Shaping a nanobody against a bacterial isochorismatase-like protein

A phenylalanine on a loop, with an aspartate beside it, marks the site studied here on a bacterial isochorismatase-like domain-containing protein. All structures and outcomes below come from a predictive model, not from measurement, and real binding may differ.

Target sequence: MNALMVIDLLKDFLEPQGALYCGEAARQIIPFVTAKVTEFRQKEQPVIFIMDAHQKDDLEFNRFPVHCLAGSWGAELIDDLADQAEEYALAKKIFKQRYSGFYGTPLAENLRELAPEEVQVVGVCTNICVLYTVEELCNRDYKVVVYRQGVASFDLQAHNWALAQMESVLGTNVL

Starting nanobody: QVQLQESGGGLVQAGGSLRLSCAASGNADSLVLMGWYRQAPGKEREFVAAINYEGYTNYADSVKGRFTISRDNAKNTVYLQMNSLKPEDTAVYYCASILGGYWGQGTQVTVSS

Predicted structure:
């Protein structure tokens, strides 16, 4: 059994009016990500949505504009994924307040319970939340796949560097 | 890879206006989300306003309705129009490539009572 991890496919990152919009290149992953979620749903395999969800007084906002406030429009999954996340019984939402999907969340416990043979990763941004979450997956000895067509960043050079880092140093299978 | 040059700061009386400019150059990926931060003496730097390449804006609550951020993508220049200035707006104002992590040198804005 495999698990799909979908990182930060949220309106503040992927809609042009979003507070931390990552640019048009990042939107290009949406068809691949939606197809992959559908594939996992058809195979009755778990899908984990990792979702940035801050409180208004978060110290991160000293560095970034206010974004992904819990309960706000910006913290919602993009419309292309919202129905699947609500309707699929094996979909799980994990809310985070930092870069890694593990920090301060039940993700580690949830993954131990699922015991997936392989964790497949899509999301944004490749060099930030994706990289730091993949690093923690690898520290826990999970077999990890990262899909090139399913990850993006606002910065192409950082994107390419992060993919190489995940492959050559972390030992992930970058497809 | 990104160079940011602020201008337009100065001394102004309370209730007055100033317009800051930020000339940007370098890697276009890093210029997608541009903004302004400010730092008063003895305080942490705080977010003021941001604008993305498409023209959508975001503002700190303390400046909403008084400040307007805009950009000219052809000139790679970002502007901050500051109206109804108050003494508490006194700070060094920094232009930023927010996602790229680049900062300008800052320009002083002083609002006298």
């Amino acid at each position: 059994m495999n698990a799909l991890m979908v990182i930060d496919l949220l309106k503040d990152f992927l809609e042009p009016q979003g507070a931390l919009y990552c640019g048009e290149a990042a939107r290009q992953i949406i068809p691949f990500v939606t197809a992959k979620v559908t594939e996992f749903r058809q195979k009755e395999q778990p899908v984990i949505f990792i979702m940035d969800a801050h409180q208004k007084d978060d110290l991160e906002f000293n560095r970034f504009p206010v974004h992904c406030l819990a309960g706000s429009w910006g913290a919602e999954l993009i419309d292309d994924l919202a129905d699947q996340a609500e309707e699929y019984a094996l979909a799980k939402k994990i809310f985070k307040q930092r870069y890694s999907g593990f920090y301060g969340t039940p993700l580690a416990e949830n993954l131990r319970e699922l015991a997936p043979e392989e964790v497949q990763v899509v999301g944004v941004c490749t060099n930030i939340c994706v990289l730091y979450t993949v690093e923690e997956l690898c520290n826990r000895d999970y077999k990890v796949v990262v899909y090139r067509q399913g990850v993006a960043s606002f910065d192409l050079q950082a994107h390419n560097w992060a993919l190489a880092q995940m492959e050559s140093v972390l030992g992930t299978n970058v497809l | 890879q990104v160079q940011l040059q602020e201008s337009g700061g100065g001394l102004v009386q309370a209730g007055g206006s100033l317009r800051l400019s930020c000339a940007a150059s370098g890697n276009a990926d890093s210029l997608v989300l541009m903004g302004w931060y400010r730092q008063a003496p003895g305080k942490e730097r705080e977010f003021v306003a941001a604008i993305n390449y498409e023209g959508y804006t975001n503002y700190a609550d303390s400046v909403k309705g008084r400040f307007t951020i805009s950009r000219d993508n052809a000139k790679n220049t970002v502007y901050l129009q500051m109206n109804s200035l108050k003494p508490e707006d006194t700070a060094v104002y920094y232009c930023a490539s927010i996602l790229g992590g680049y900062w300008g040198q800052g320009t002083q804005v002083t609002v006298s009572s």

Numbering runs sequentially along each chain, and residues belong to the nanobody unless marked as the target's. The nanobody's binding loops are CDR1, CDR2 and CDR3.

At the start, Leu99 rests on that phenylalanine, target Phe154, and Leu33 on target Leu20. Asn52 and Tyr56 meet the loop around target Pro16, while framework residues Tyr37 and Phe47 lie against target Arg63 and Pro65, respectively. Each step alters the working design, meaning the best one so far.

1. Is the interaction likely to be reinforced by changing tyrosine 56 to lysine and leucine 99 to valine? Prediction: No, likely much undermined. Tyr56 in CDR2 covers target Pro16 and Gln17, and Leu99 in CDR3 meets target Phe154. The variant has no reliable placement on the target. Losing a flat ring, shortening a nonpolar side chain, or both may be responsible.

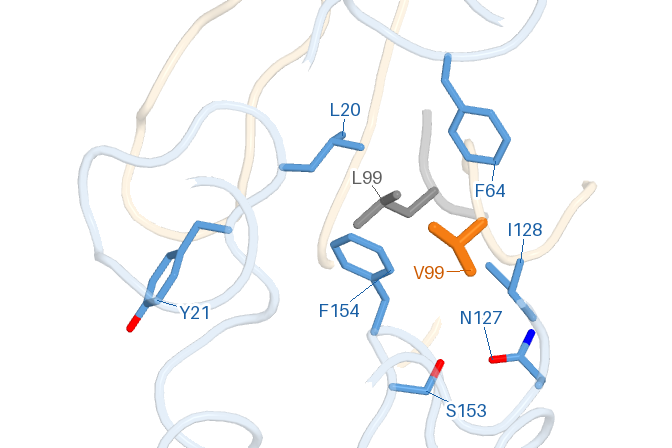
Leucine 99 to valine, with the old side chain gray, the new one orange, and target residues including Leu20, Phe64 and Phe154 blue. Here and below, any dashes link polar atoms that lie close in one sampled model; only those that persist from model to model count as bonds in the text.

2. How does affinity compare with the working design after changing asparagine 58 to aspartate and glycine 101 to aspartate? Prediction: It falls far short. Asn58 in CDR2 only grazes target Ala19, Pro65 and Val66, as Gly101 in CDR3 does target Arg63. Although an aspartate might seem a natural partner for that arginine, no dependable complex emerges.

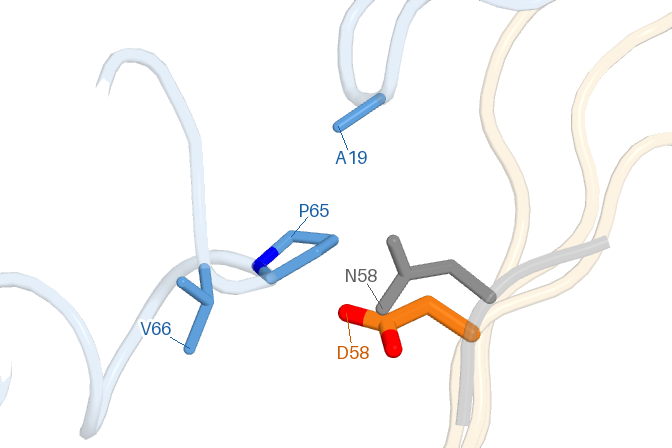
Asparagine 58 to aspartate, with target Ala19, Pro65 and Val66.

3. Does the nanobody bind more tightly on changing asparagine 27 to threonine and glycine 101 to aspartate? Prediction: No, far less tightly. Asn27 in CDR1 merely brushes target Asp155, and the variant's position is again uncertain. Asp101, shared with step 2, is the suspect, perhaps because CDR3 needs glycine's flexibility, but it is not tested alone.

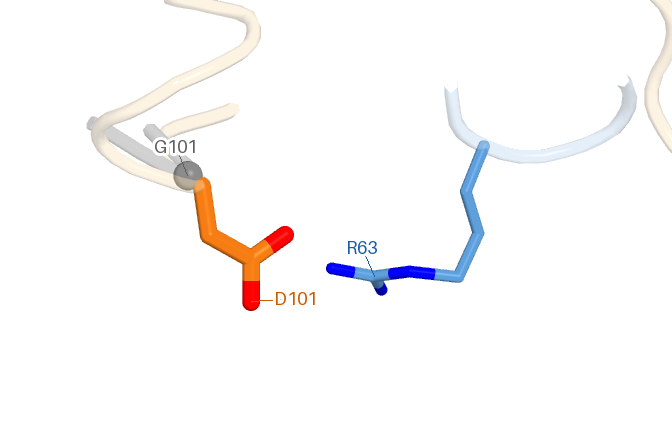
Glycine 101 to aspartate, with target Arg63.

4. Is changing tyrosine 56 to valine and leucine 99 to asparagine likely to strengthen the interaction? Prediction: No, likely to weaken it greatly. The variant cannot be placed with confidence. Valine offers target Pro16 and Gln17 less surface than a ring does, and polar asparagine probably suits target Phe154 less well than leucine.

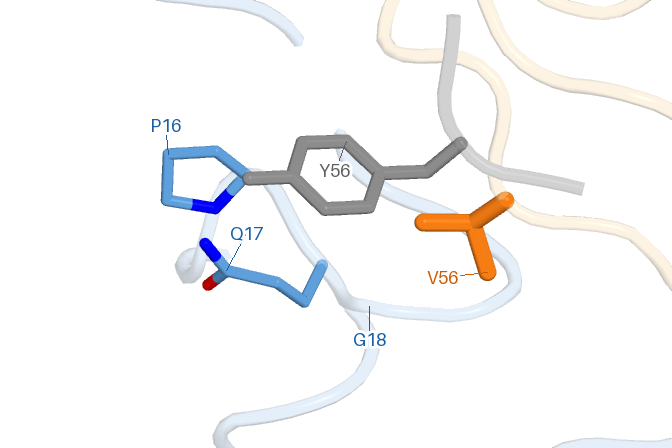
Tyrosine 56 to valine, with target Pro16, Gln17 and Gly18.

5. How does affinity fare on changing tyrosine 56 to phenylalanine and leucine 99 to phenylalanine? Prediction: The variant outperforms the working design. Phe56 keeps the contacts with target Pro16 and Gln17 without a hydroxyl. Phe99 still meets target Phe154 and now reaches target Leu20, so fuller nonpolar packing is a plausible reason, though either change could contribute. Both carry forward.

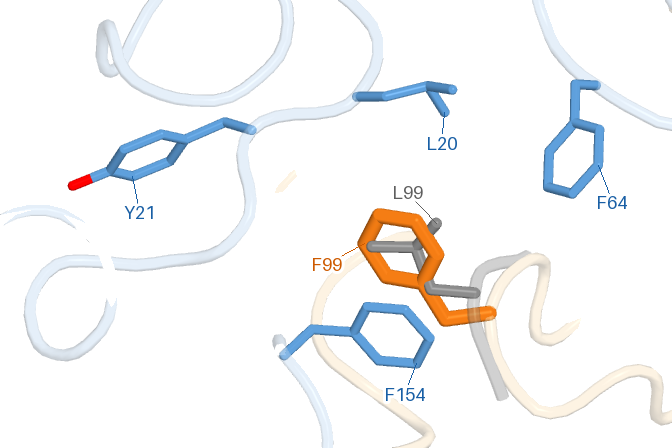
Leucine 99 to phenylalanine, with target Leu20, Tyr21, Phe64 and Phe154.

6. Does changing asparagine 52 to aspartate and phenylalanine 56 to tyrosine give tighter binding? Prediction: No, much looser. Asn52 in CDR2 hydrogen-bonds to the backbone of target Pro16, and the variant finds no convincing fit. Tyrosine already fits at 56 in the starting design, so suspicion falls on aspartate, which ordinarily cannot donate a hydrogen bond as asparagine can.

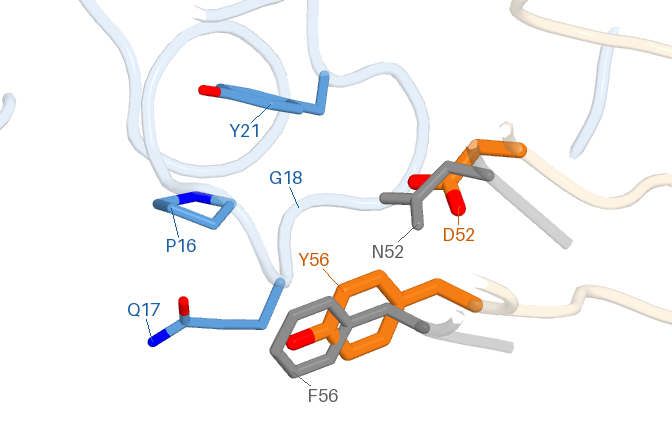
Asparagine 52 to aspartate and phenylalanine 56 to tyrosine, with target Pro16, Gln17, Gly18 and Tyr21.

7. Is the interaction likely to be reinforced by changing glutamate 54 to arginine and asparagine 58 to valine? Prediction: No, likely severely undermined. In CDR2, Glu54 leans on target Tyr21, while Asn58 skims target Ala19 and Val66. One change reverses a charge and the other removes a polar amide, but without a trustworthy structure the cause stays open.

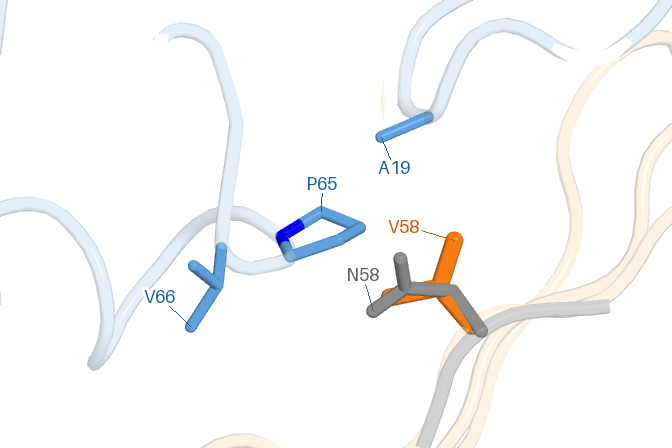
Asparagine 58 to valine, with target Ala19, Pro65 and Val66.

8. Where does affinity stand after changing phenylalanine 99 to methionine and glycine 100 to alanine? Prediction: Above that of the working design. Met99 keeps target Leu20 and Phe154 and adds target Phe64, perhaps because a flexible chain settles well among them. Ala100 lightly touches target Phe154 and Asp155, where glycine has no lasting contact. The nanobody also shifts: Ser30 gains a hydrogen bond to target Asp155, Leu33 reaches target Phe154, and Phe47 forms a backbone-to-backbone hydrogen bond with target Asn62, while Ile98 eases off target Pro65. Both changes carry forward and share the credit.

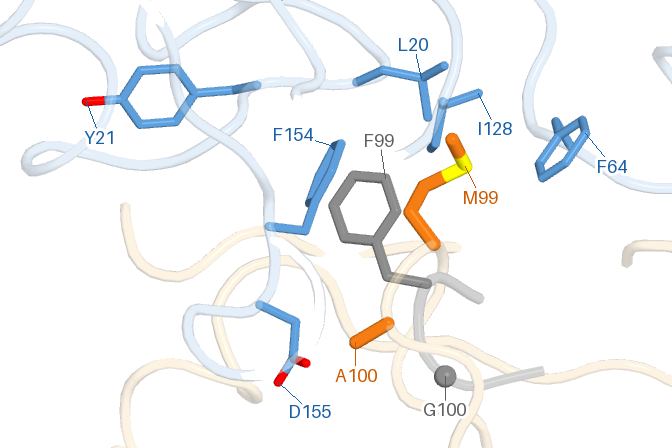
Phenylalanine 99 to methionine and glycine 100 to alanine, with target residues including Leu20, Phe64, Phe154 and Asp155.

9. Does the nanobody bind more tightly on changing aspartate 29 to serine and asparagine 52 to serine? Prediction: No, far less tightly. Position 29 in CDR1 grazes target Phe154 either way. Ser52 loses the hydrogen bond to target Pro16, probably because it is too short. Elsewhere, Ser30 loses its bond to target Asp155, and Ile98 returns to target Pro65.

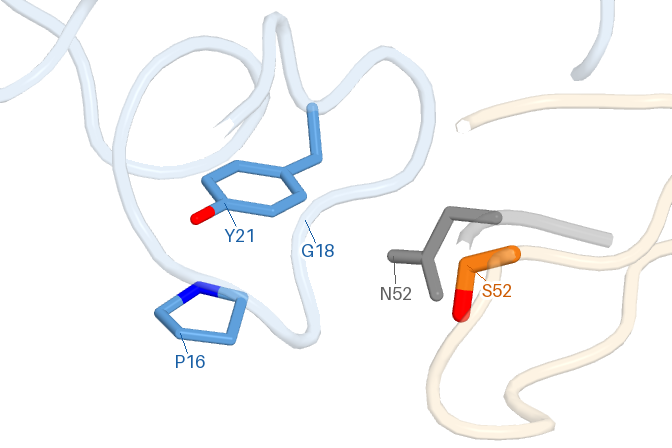
Asparagine 52 to serine, with target Pro16, Gly18 and Tyr21.

10. Is changing serine 30 to glycine and phenylalanine 56 to tyrosine likely to reinforce the interaction? Prediction: No, likely to leave it about as is. Either ring covers target Pro16 and Gln17. Gly30 gives up the bond to target Asp155, Glu54 leaves target Pro16, and Met99 leaves target Leu20. New packing may compensate, with Val32 against target Cys22 and Phe154, and Ala100 against target Asp155. Neither change is kept.

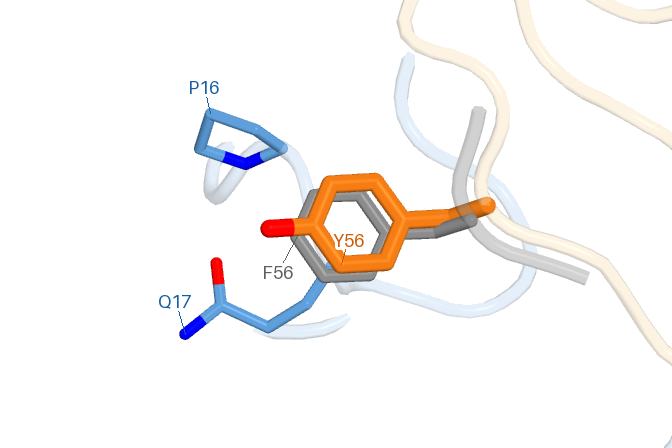
Phenylalanine 56 to tyrosine, with target Pro16 and Gln17.

11. How does affinity compare after changing valine 32 to threonine and methionine 99 to tryptophan? Prediction: It closely matches the working design. Thr32 in CDR1 loses valine's contact with target Gly23, while Trp99 keeps methionine's partners and adds target Cys22. The nanobody shifts, losing the Ser30, Leu33 and Phe47 contacts gained in step 8. Asp29 bonds to the backbone of target Leu156 but sits against the like charge of target Asp155. Gains and losses seem to cancel, and the working design stays.

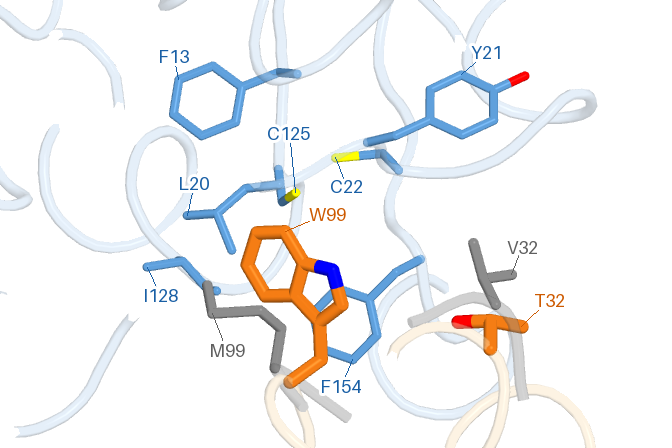
Valine 32 to threonine and methionine 99 to tryptophan, with target residues including Leu20, Cys22 and Phe154.

12. Does changing phenylalanine 56 to methionine and tyrosine 102 to phenylalanine tighten binding? Prediction: No, it loosens it. Met56 holds target Gln17 but loses target Pro16, consistent with proline's liking for aromatic faces. In CDR3, Phe102 lacks tyrosine's faint contact with target Asp155 and Gln157. Either loss could matter.

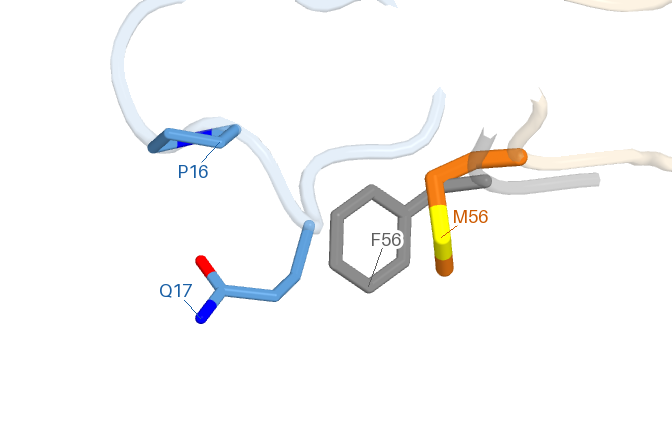
Phenylalanine 56 to methionine, with target Pro16 and Gln17.

13. Is the interaction likely to be strengthened by changing asparagine 52 to tryptophan and glutamate 54 to proline? Prediction: No, likely much weakened. Both original residues engage target Pro16, Asn52 by its hydrogen bond and Glu54 by packing. The variant has no credible bound arrangement. Tryptophan may be too bulky here, and proline may distort CDR2.

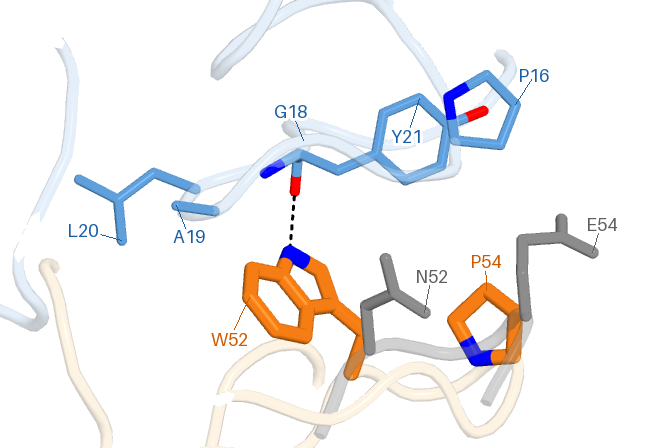
Asparagine 52 to tryptophan and glutamate 54 to proline, with target residues including Pro16, Gly18 and Tyr21.

14. How does affinity fare on changing valine 32 to methionine and tyrosine 102 to histidine? Prediction: It falls short of the working design. Met32 only skims target Gly23, where valine sits snugly, and His102 makes no lasting contact. The Ser30, Leu33 and Phe47 gains of step 8 disappear. Glu44 hydrogen-bonds to target Asn62, Asp61 forms a salt bridge with target Lys56, and Ile98 meets target Pro65, apparently without making up the difference.

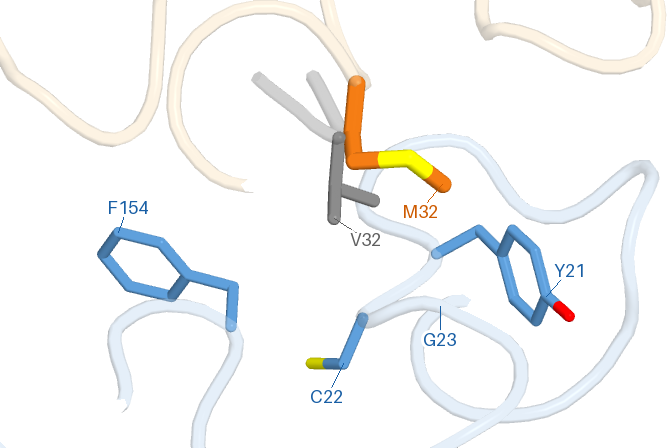
Valine 32 to methionine, with target Tyr21, Cys22, Gly23 and Phe154.

15. Does the nanobody bind more tightly on changing aspartate 29 to glutamate and tyrosine 53 to serine? Prediction: Yes, more tightly. Glu29 grazes target Phe154 just as aspartate does. Ser53 in CDR2 brushes target Tyr21, whereas Tyr53 has no consistent partner. These light contacts do not explain the gain. Both changes carry forward.

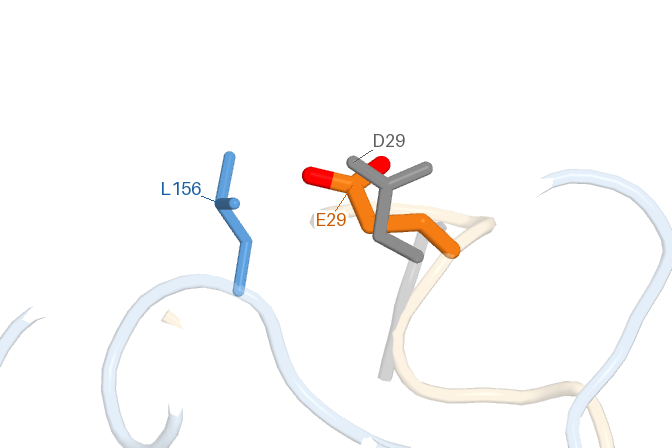
Aspartate 29 to glutamate, with target Leu156.

16. Is the interaction likely to be reinforced by changing asparagine 58 to arginine and isoleucine 98 to glutamate? Prediction: No, likely much undermined. Asn58 by now rests on target Pro65. Arginine trades that for contact with target Ala19 and a hydrogen bond to the backbone of target Gln17. In CDR3, Glu98 presses against target Phe64, which isoleucine only brushes, and placing a charge on that nonpolar surface may be costly. Val32 gains target Cys22, while Ser30 loses its bond to target Asp155.

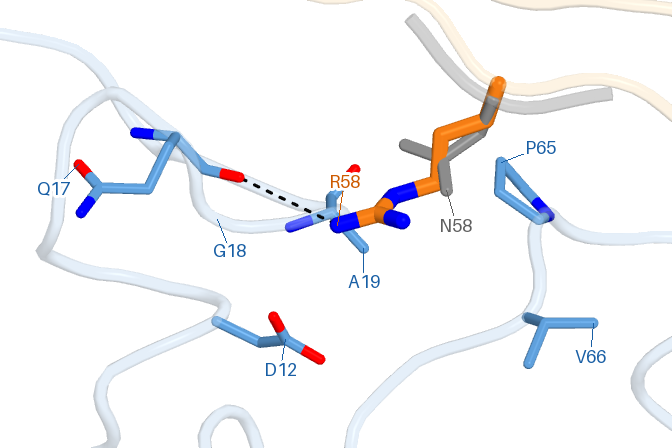
Asparagine 58 to arginine, with target residues including Gln17, Ala19 and Pro65.

17. Where does affinity stand after changing leucine 33 to glycine and asparagine 52 to leucine? Prediction: Far below that of the working design. Leu33 in CDR1 spans target Leu20 and Phe154, and glycine has no side chain to do so. Leucine at 52 cannot supply the hydrogen bond to target Pro16. Either loss could explain why no reliable complex appears.

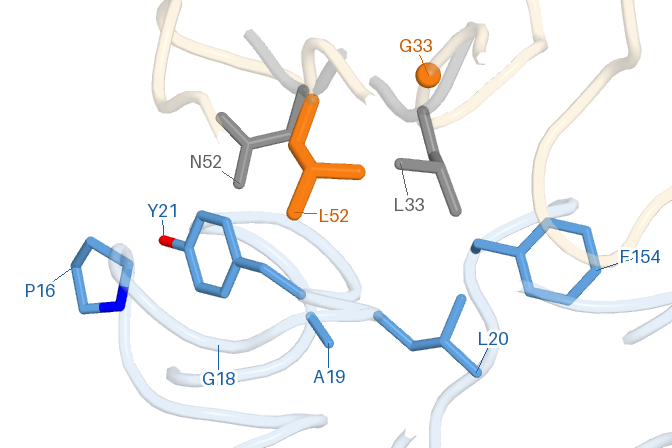
Leucine 33 to glycine and asparagine 52 to leucine, with target residues including Pro16, Leu20 and Phe154.

The best design overall comes from step 15 and differs from the start by Glu29, Ser53, Phe56, Met99 and Ala100. It is predicted to bind far better than the starting nanobody, and its interface is modelled with confidence.

Final nanobody: QVQLQESGGGLVQAGGSLRLSCAASGNAESLVLMGWYRQAPGKEREFVAAINSEGFTNYADSVKGRFTISRDNAKNTVYLQMNSLKPEDTAVYYCASIMAGYWGQGTQVTVSS

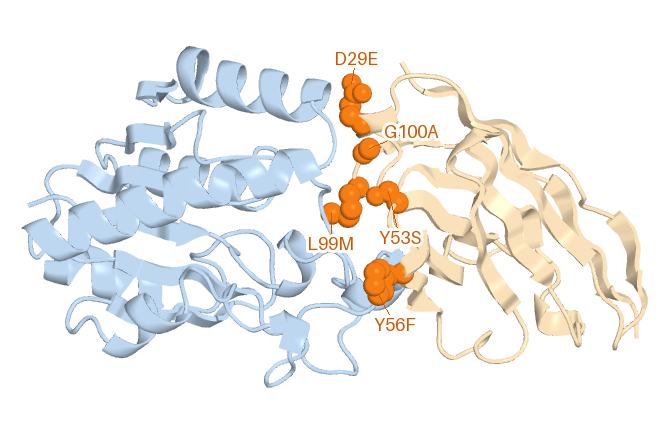
The whole final complex, with the target pale blue, the nanobody pale orange, and side chains that differ from the start as orange spheres.

What does this target want from a binder? The predictions favor nonpolar side chains against target Leu20, Phe64 and Phe154, supplied by Leu33 and a sizeable residue at 99. Methionine serves well there, and a variant with tryptophan does about equally well. At target Pro16, they favor the hydrogen-bonding amide of Asn52 and an aromatic ring at 56, either phenylalanine or tyrosine.

Around this core, Tyr37, Phe47 and Asn58 hold the target stretch from Asn62 to Pro65, although the two framework positions go untested. Val32 and Glu54 lie against target Tyr21, and Ser30 and Tyr102 meet target Asp155. The Ser30 bond appears dispensable when other contacts form.

The predictions disfavor variants that replace Asn52, Asn58, Leu33 or Tyr102, remove the ring at 56, put a small or polar residue at 99, or add an acid at 98 or 101. Because every change is made in a pair, these preferences are inferences, firmest where several different replacements agree, as at 52, 56 and 58.